# An antibody Fv against a sulfur carrier protein

The most distinctive residue of this site is the target's last, a glycine that in this protein family carries sulfur for molybdopterin synthesis. Our target is the molybdopterin synthase sulfur carrier subunit from an unclassified Salinivibrio, or possibly one domain of it.

Target: MIEIRFFGLLRERIGESVISLEVPTPLPVSELIKHLIEQNTAFLWLNDLDVISAVNHTIVESDFSINKNDEVAFFPPVTGG

Starting Fv: VH: QVQLVQSGAEVKKPGSSVKVSCKASGGKGEVLVFSWVRQAPGQGLEWMGWILAHFGIANYAQKFQGRVIITADESSNTAYMELNSLKSEDTAVYYCAKAEVTYDEDSDDDFRFTIHIWGQGTMVTVSS VL: DIVLTQTPLSLPVSLGDQASISCRSSQSLLESDGDSNLHWYLQKPGQSPKLLIYKVSERASGVPDRFSGSGSGTDFTLKISRVEAEDLGVYFCSQVSEGNRHTFGAGTKLELK

The two are predicted to dock like this:
């Protein structure tokens, strides 16, 4: 089970603030995004923006592996600037 | 756990520049947020700026805008702070720090960088 | 920039005393979620600062429960219920505002009488 949170513009465009997924772990952030897009094209915004990804409050690169019970957060690339 | 090790003390002449390095160890796969804070002798803490390393995005305190350049080298996991046109008032200990993101799931607010882990500090002395 | 004013600047204590340190902001730090990004750091003599309290009242990992933070809007307080020798040093409040811009208070030196 992975908890996934969306902030700022992403909340508005995707229409979700938080979701929970059962997916095999370990799983790279990039593969999680691909999985989300396959389930609902609303998640294409994660590719169309240069989003910032965090796992357990740590900003990570897209190849970072997500483990069971991790919290994932996606943020738009521009914060106040 | 990430540890930060800074370059050694420097003595500089007024009008010159200094470049302090900060190497992070640990934290594989993390995109590091390096923040720079200085402390003049007997004085308080003064934020200079931060860099989001992977993205090359930096933000500077207004006081230092135009004099400070913060950069990062991902291959060596090292951040740099360069301060130009040095004056005697720039004599200080210069700290690098790692920030973590803080946010509230019930809020539309963006994340904030909370300074958490600090390097050992680098003394820069500016004297004629 | 947001100015943080700490009082007192020097706080002499005996071990075992309760201590209280004030941080006042030049403008409200209240975010849209009802929270504030107001943090406290302790700098012990000869050491780098260490995070003590974040987001007004959340203790950082390993911080004893004798430390507590409170406040809202413009007025914030750090309390130490029973001062120990390891608590001596300079306490700084800090804030993080829009654009991730930081400021620090001038510091409060907790020292023995």
């Amino acid at each position: 089970m992975i908890e996934i949170r969306f902030f700022g513009l992403l909340r508005e465009r995707i229409g979700e603030s938080v979701i929970s997924l059962e997916v095999p772990t370990p799983l790279p952030v990039s593969e999680l995004i691909k999985h989300l897009i396959e389930q609902n094209t609303a998640f294409l915004w994660l590719n169309d923006l240069d989003v910032i990804s965090a796992v357990n409050h740590t900003i990570v690169e897209s190849d970072f592996s997500i483990n069971k019970n991790d919290e994932v957060a996606f943020f738009p690339p521009v914060t106040g600037g | 756990q990430v540890q930060l090790v800074q370059s050694g003390a420097e003595v500089k002449k007024p009008g010159s520049s200094v470049k302090v390095s900060c190497k992070a160890s640990g934290g594989k796969g993390e995109v590091l947020v390096f923040s720079w804070v200085r402390q003049a002798p007997g004085q308080g803490l003064e934020w200079m700026g931060w860099i989001l390393a992977h993205f090359g995005i930096a933000n500077y305190a207004q006081k230092f805008q135009g004099r400070v350049i913060i950069t990062a080298d991902e291959s060596s996991n090292t951040a740099y702070m360069e301060l130009n046109s040095l004056k005697s008032e720039d004599t200080a200990v210069y700290y690098c720090a790692k920030a973590e993101v803080t946010y509230d799931e019930d809020s539309d607010d963006d994340f904030r960088f909370t300074i958490h882990i600090w390097g050992q500090g680098t003394m820069v002395t500016v004297s004629s | 920039d947001i100015v943080l004013t700490q009082t007192p600047l020097s706080l002499p204590v005996s071990l075992g005393d309760q201590a209280s340190i004030s941080c006042r902001s030049s403008q409200s730090l209240l975010e849209s979620d009802g929270d504030s990004n107001l943090h406290w750091y302790l700098q012990k003599p000869g050491q780098s600062p260490k995070l003590l309290i974040y987001k007004v009242s959340e203790r950082a990992s390993g911080v004893p429960d004798r430390f507590s933070g409170s406040g809202s809007g413009t007025d914030f307080t750090l309390k130490i219920s029973r001062v120990e020798a390891e608590d001596l040093g300079v306490y700084f409040c800090s804030q993080v505002s829009e654009g991730n811009r930081h400021t620090f208070g001038a510091g409060t030196k907790l020292e023995l009488k």

All structures here are modelled, and every effect on binding is a computational call, not a measurement. HC and LC mark the binder's heavy and light chains, and residues without either label are the target's. Numbering is sequential along each chain.

## CDR-H1 and the surface around Ile59

Q: How does HC V31F stack up against the starting design on predicted binding?

A: Behind it. HC Val31 makes a backbone hydrogen bond with Ile59 and nestles against Ile59, Val60 and Glu61. With phenylalanine, the model cannot place the binder reliably. The ring may be too bulky where the backbones run so close.

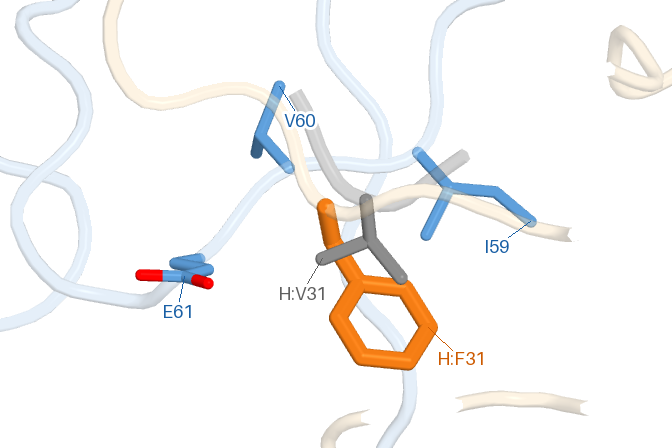
HC V31F beside Ile59, Val60 and Glu61, with the old side chain gray, the new one orange and target residues blue. Dashes in these pictures mark polar contacts in a single prediction; the text counts only contacts that most of the models share.

Q: Is the binder predicted to bind better with HC E30D + V33A + Y103R?

A: No, far worse, and no dependable pose emerges. In the starting design, HC Glu30 rests on Thr58 and HC Val33 grazes Ile59. HC Tyr103, in CDR-H3, lies against Phe7, His57, Glu71, Ala73 and Phe75 and hydrogen-bonds to Glu71. Arginine seems a poor match for that largely nonpolar patch, but the three substitutions cannot be separated.

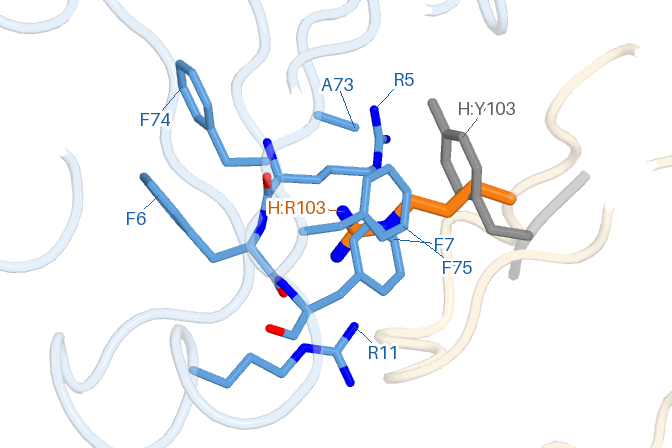
HC Y103R, laid onto the earlier design's pose, near Arg5, Phe7, Ala73 and Phe75.

Q: Is the HC V33I candidate a weaker or stronger partner for the target?

A: Stronger, the model suggests. Where valine only brushes Ile59, isoleucine packs against it. The extra carbon probably fills a small hydrophobic gap. This becomes the best design so far.

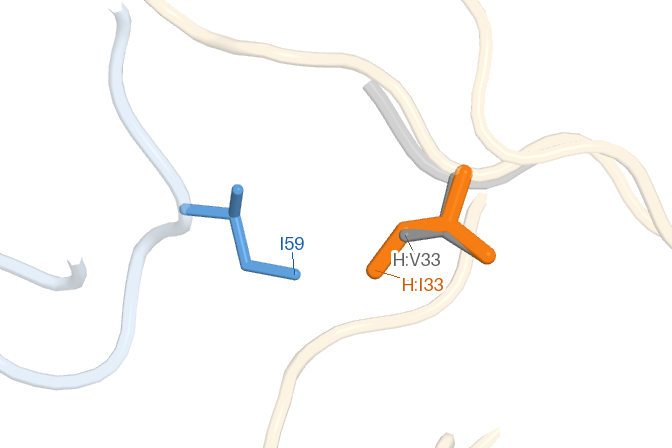
HC V33I next to Ile59.

Q: Should we expect HC E30Q + H54K + F111W to keep, gain or lose binding?

A: It is likely to gain, and all three carry forward. HC Gln30 stays on Thr58 while shedding a negative charge near an acidic stretch of the target. HC Lys54, in CDR-H2, keeps histidine's contact with Glu61 and adds a salt bridge. In CDR-H3, HC Trp111 trades phenylalanine's contact with Ile52 for Pro76 while holding Phe75 and Val78. Any of these could contribute.

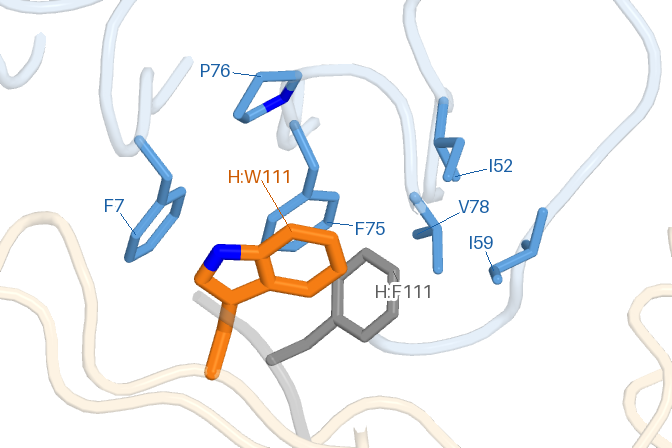
HC F111W among Ile52, Phe75, Pro76 and Val78.

## CDR-H3, from Phe75 to Arg11

Q: Does HC V101H + Y103W + S107T weaken or strengthen predicted binding?

A: It weakens it greatly, leaving the binder's placement uncertain. HC Val101 normally hydrogen-bonds to His57 through its backbone and sits against Ile59 and Phe75, while HC Ser107 only skims Phe7 and Arg11. Enlarging both HC Val101 and HC Tyr103 may overcrowd their shared surface.

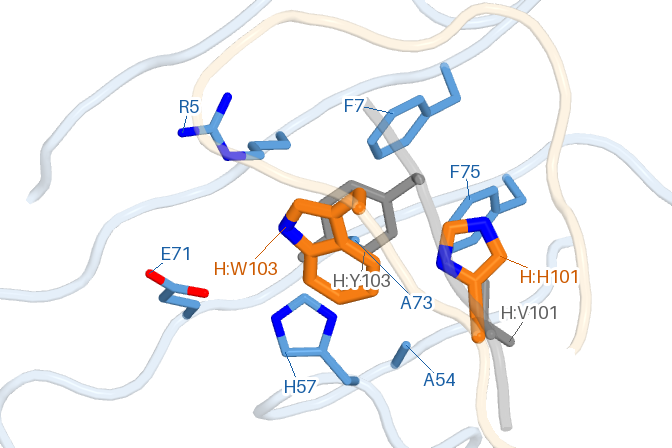
HC Y103W and V101H near Phe7, His57, Glu71 and Phe75.

Q: If HC W111F were the only difference from the best design so far, would predicted binding stay the same?

A: No, it would decrease. Phenylalanine keeps Phe75 but lets go of Pro76 and Val78, and HC Val101 shifts from Phe75 toward His57. This reversal isolates one of the earlier substitutions and suggests that tryptophan's broader ring earns its place.

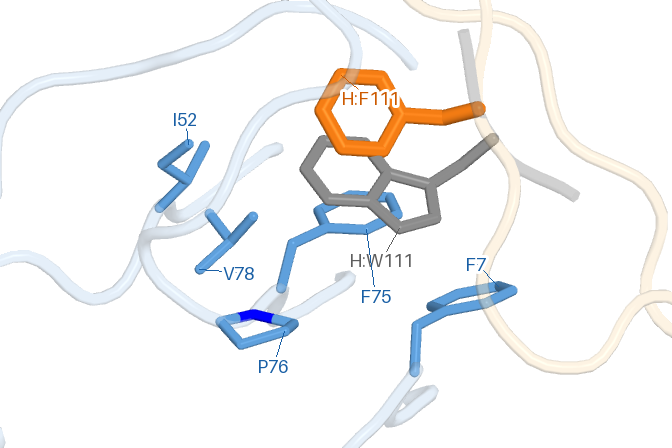
HC W111F near Phe75, Pro76 and Val78.

Q: Where does HC Y103K + D106T stand against the best design so far?

A: Far behind in predicted binding, with no trustworthy pose. HC Asp106 has only a glancing contact with Arg11, so the tyrosine is the likelier loss. Lysine could in principle pair with Glu71, but it offers no flat ring to Phe7 and Phe75.

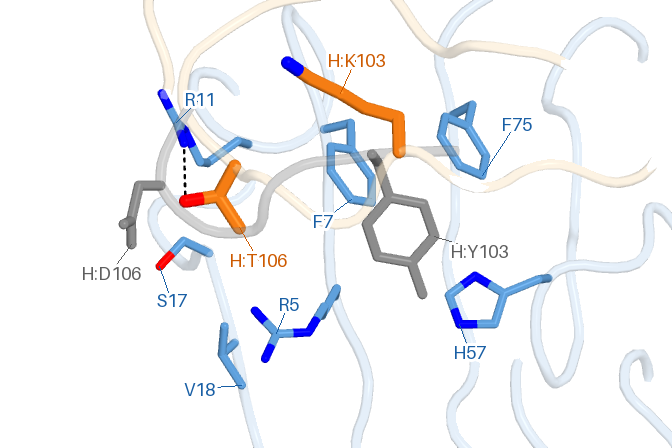
HC Y103K and D106T near Phe7, Arg11, His57 and Phe75.

Q: Does the model have the binder binding better with HC Y103P + S107G?

A: No, worse, although a pose survives. HC Pro103 still meets Phe7 and Phe75 but gives up His57, Ala73 and the hydrogen bond to Glu71. HC Gly107 just reaches Arg11. Backbone bonds from HC Asp108 to Gly8 and from HC Ala58 to Gly81 also vanish. A compact nonpolar residue may do only part of tyrosine's job.

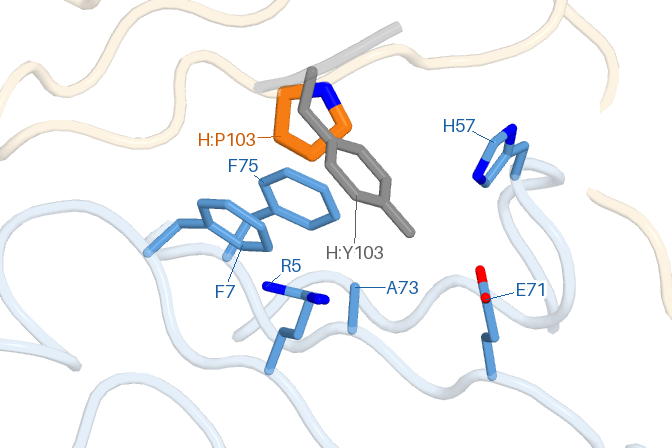
HC Y103P near Phe7, His57, Glu71, Ala73 and Phe75.

Q: Does HC D108E + LC L30V make a weaker or stronger partner?

A: A stronger one, by prediction, and both substitutions stay. HC Glu108 keeps aspartate's backbone bond to Gly8 and its contact with Arg11, and now packs against Gly8 and Glu12 too. That reach may outweigh the like charge of Glu12. Elsewhere, HC Glu74 no longer sits near the like-charged Glu61. LC residue 30 has no consistent target contact before or after, so its share is unknown.

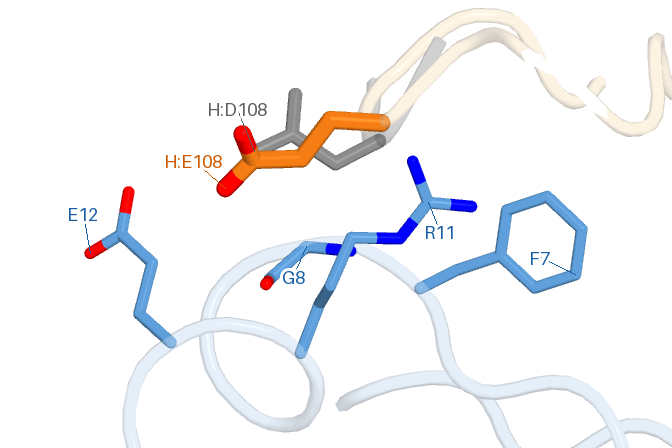
HC D108E near Gly8, Arg11 and Glu12.

Q: Is HC E100R + E105D expected to keep, gain or lose binding?

A: To gain, giving a new best design so far. HC Arg100 settles against His57, which glutamate hardly reaches. HC Asp105 has a backbone-mediated hydrogen bond to Arg5 in place of a salt bridge, and it escapes the like charge of Glu71. Meanwhile HC Glu108 forms a salt bridge with Arg11 and HC Leu52 meets Ile59, though HC Trp111 leaves Pro76. The benefit may lie in this wider rearrangement.

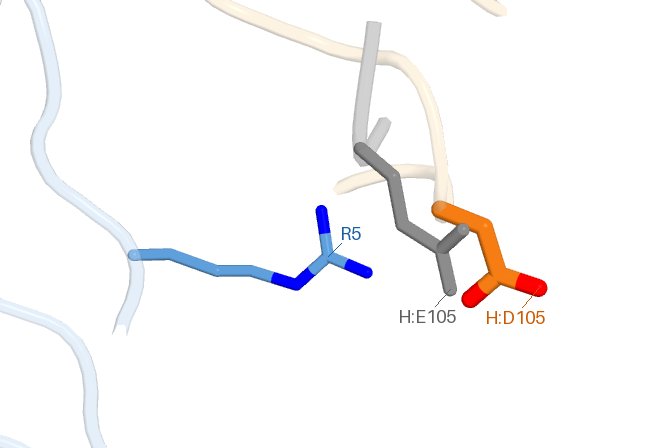
HC E105D beside Arg5.

## CDR-H2, Ile52 and the target's tail

Q: In the model, does HC F55I + LC N100A weaken or strengthen binding?

A: It weakens it. HC Phe55 covers Asp50, Val51 and Ile52, whereas isoleucine scarcely reaches Asp50. LC Ala100 loses asparagine's faint contact with Thr79, and both HC Leu52 and HC Val101 slip off Ile59. The missing ring is the more plausible cause, though it is not tested alone.

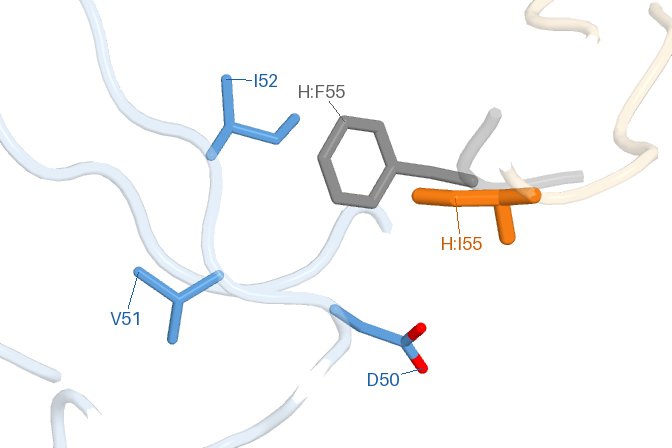
HC F55I near Asp50, Val51 and Ile52.

Q: With HC I57K + H116D as the only differences, would computed binding remain the same?

A: No, it would increase, so both carry forward. HC Ile57 merely grazes Pro77 and Thr79, while lysine lies against Val78, presumably using the nonpolar part of its long side chain. HC Phe113 also reaches Val78, and HC Ala58 regains a backbone bond with the terminal Gly81. HC residue 116 makes no lasting target contact in either form, so contacts cannot explain any part it plays.

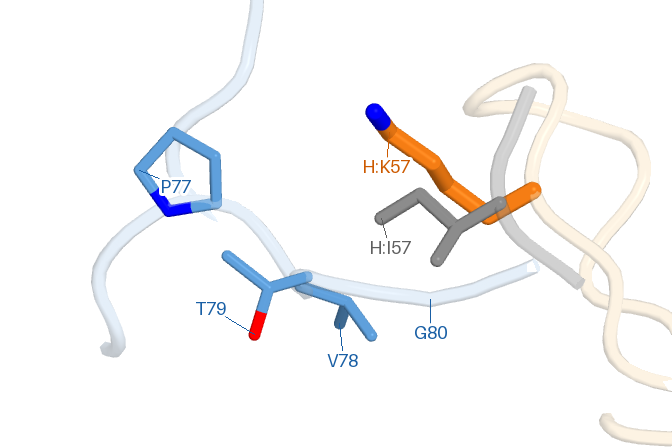
HC I57K alongside Pro77, Val78, Thr79 and Gly80.

Q: How does HC L52W + F113L compare with the best design so far?

A: It is predicted to fall far behind. HC Trp52 touches Ile52 and Val78 as well as leucine's partner, Ile59. But HC Leu113 abandons Val78, HC Phe55 comes off Asp50 and Ile52, and the Gly81 bond breaks. HC Asp105 gains a salt bridge with Arg5 but nears Glu71. The tryptophan may win its contacts by displacing its neighbours.

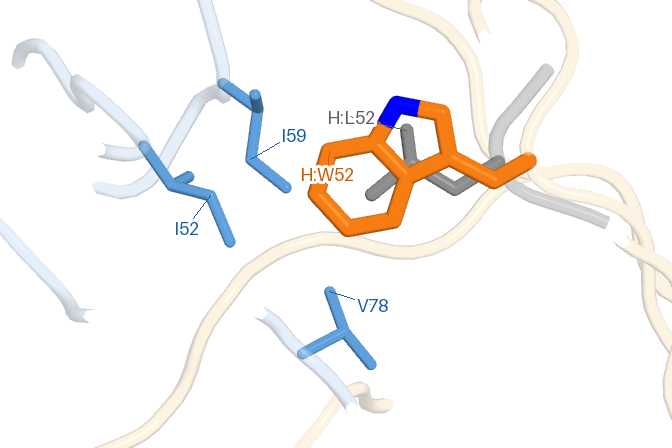
HC L52W among Ile52, Ile59 and Val78.

## Around the site: CDR-H1, CDR-H3 and CDR-L3

Q: Is binding predicted to improve with HC V31F + E108P?

A: No, it is far worse. HC Phe31 keeps the backbone bond to Ile59 but loses Glu61. HC Pro108 still touches Arg11 but forfeits the salt bridge, the contact with Ser17 and the hydrogen bonds to Gly8 and Arg11. Proline has neither a charge nor a backbone NH to offer.

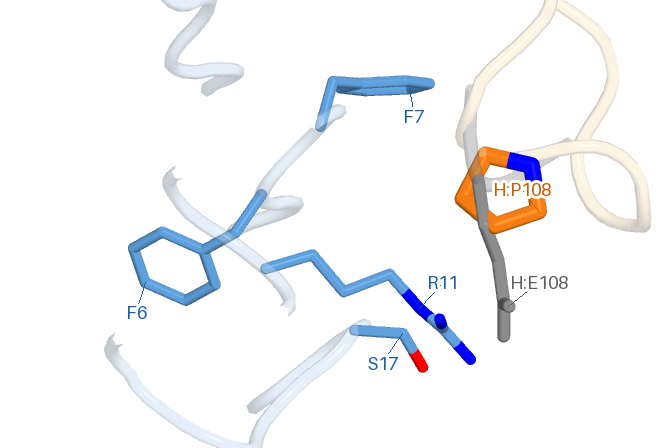
HC E108P near Phe7, Arg11 and Ser17.

Q: Is HC V31F alone, on the best design so far, a weaker or stronger partner?

A: Much weaker, the model indicates. Phenylalanine keeps all of valine's contacts, and HC Lys57 even gains a salt bridge with Asp50. Yet HC Leu52 leaves Ile59 and HC Phe55 leaves Ile52, as in the previous candidate, suggesting that the ring disturbs CDR-H2. Since this substitution alone is so costly, the previous result cannot be pinned on proline.

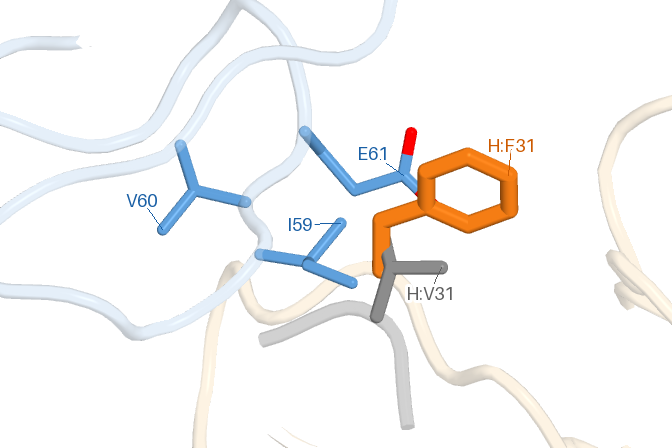
HC V31F beside Ile59, Val60 and Glu61.

Q: Would we expect LC R101I to keep, gain or lose binding?

A: It is likely to keep it at about the same level. Neither side chain at this CDR-L3 position engages the target consistently, which fits the result. The substitution is not adopted.

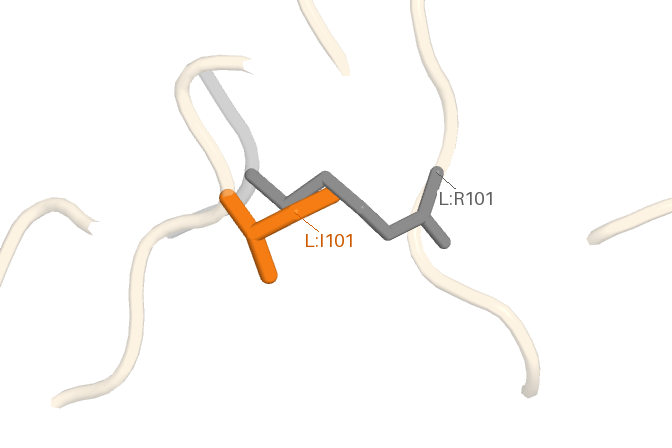
LC R101I, with no target residue close enough to be drawn.

## The whole interface

The best design overall carries HC E30Q + V33I + H54K + I57K + E100R + E105D + D108E + F111W + H116D and LC L30V. Its modelled interface is confident, and it is predicted to bind far better than the start.

Final Fv: VH: QVQLVQSGAEVKKPGSSVKVSCKASGGKGQVLIFSWVRQAPGQGLEWMGWILAKFGKANYAQKFQGRVIITADESSNTAYMELNSLKSEDTAVYYCAKARVTYDDDSEDDWRFTIDIWGQGTMVTVSS VL: DIVLTQTPLSLPVSLGDQASISCRSSQSLVESDGDSNLHWYLQKPGQSPKLLIYKVSERASGVPDRFSGSGSGTDFTLKISRVEAEDLGVYFCSQVSEGNRHTFGAGTKLELK

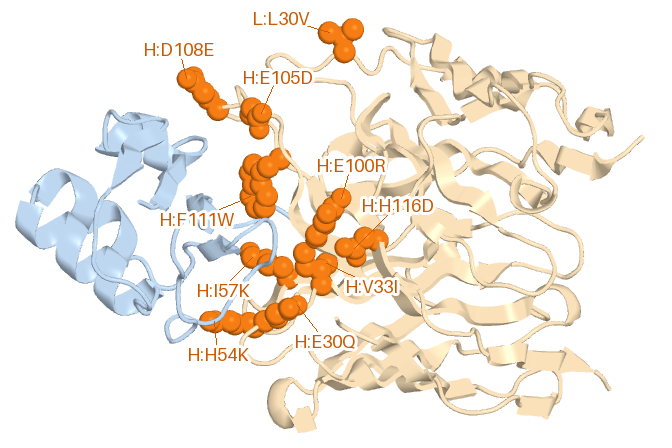
The final complex, with the target pale blue, the binder pale orange and side chains that differ from the start as orange spheres.

What does this target want? The predictions favor a heavy-chain interface in which backbone hydrogen bonds to His57, Ile59 and Glu61 are surrounded by snug nonpolar packing. That means compact valines at HC 31 and 101, isoleucine at HC 33 and leucine at HC 52.

They favor aromatic rings on the broader surfaces: HC Tyr103 across Phe7 and Phe75 with a hydrogen bond to Glu71, HC Trp111 on Phe75 and Val78, HC Phe55 on Ile52 and HC Phe113 on Val78. At the edges they favor HC Lys54 for Glu61, HC Glu108 for Arg11 and HC Lys57 along the tail. Of all these choices, only HC Val31, HC Ile33 and HC Trp111 are tested in isolation.

The predictions argue against a bulky ring at HC 31, and probably at HC 52. They also caution against replacing HC Tyr103, since every candidate that does so falls behind. A new contact or salt bridge seems to be worth little if neighbouring residues lose their packing.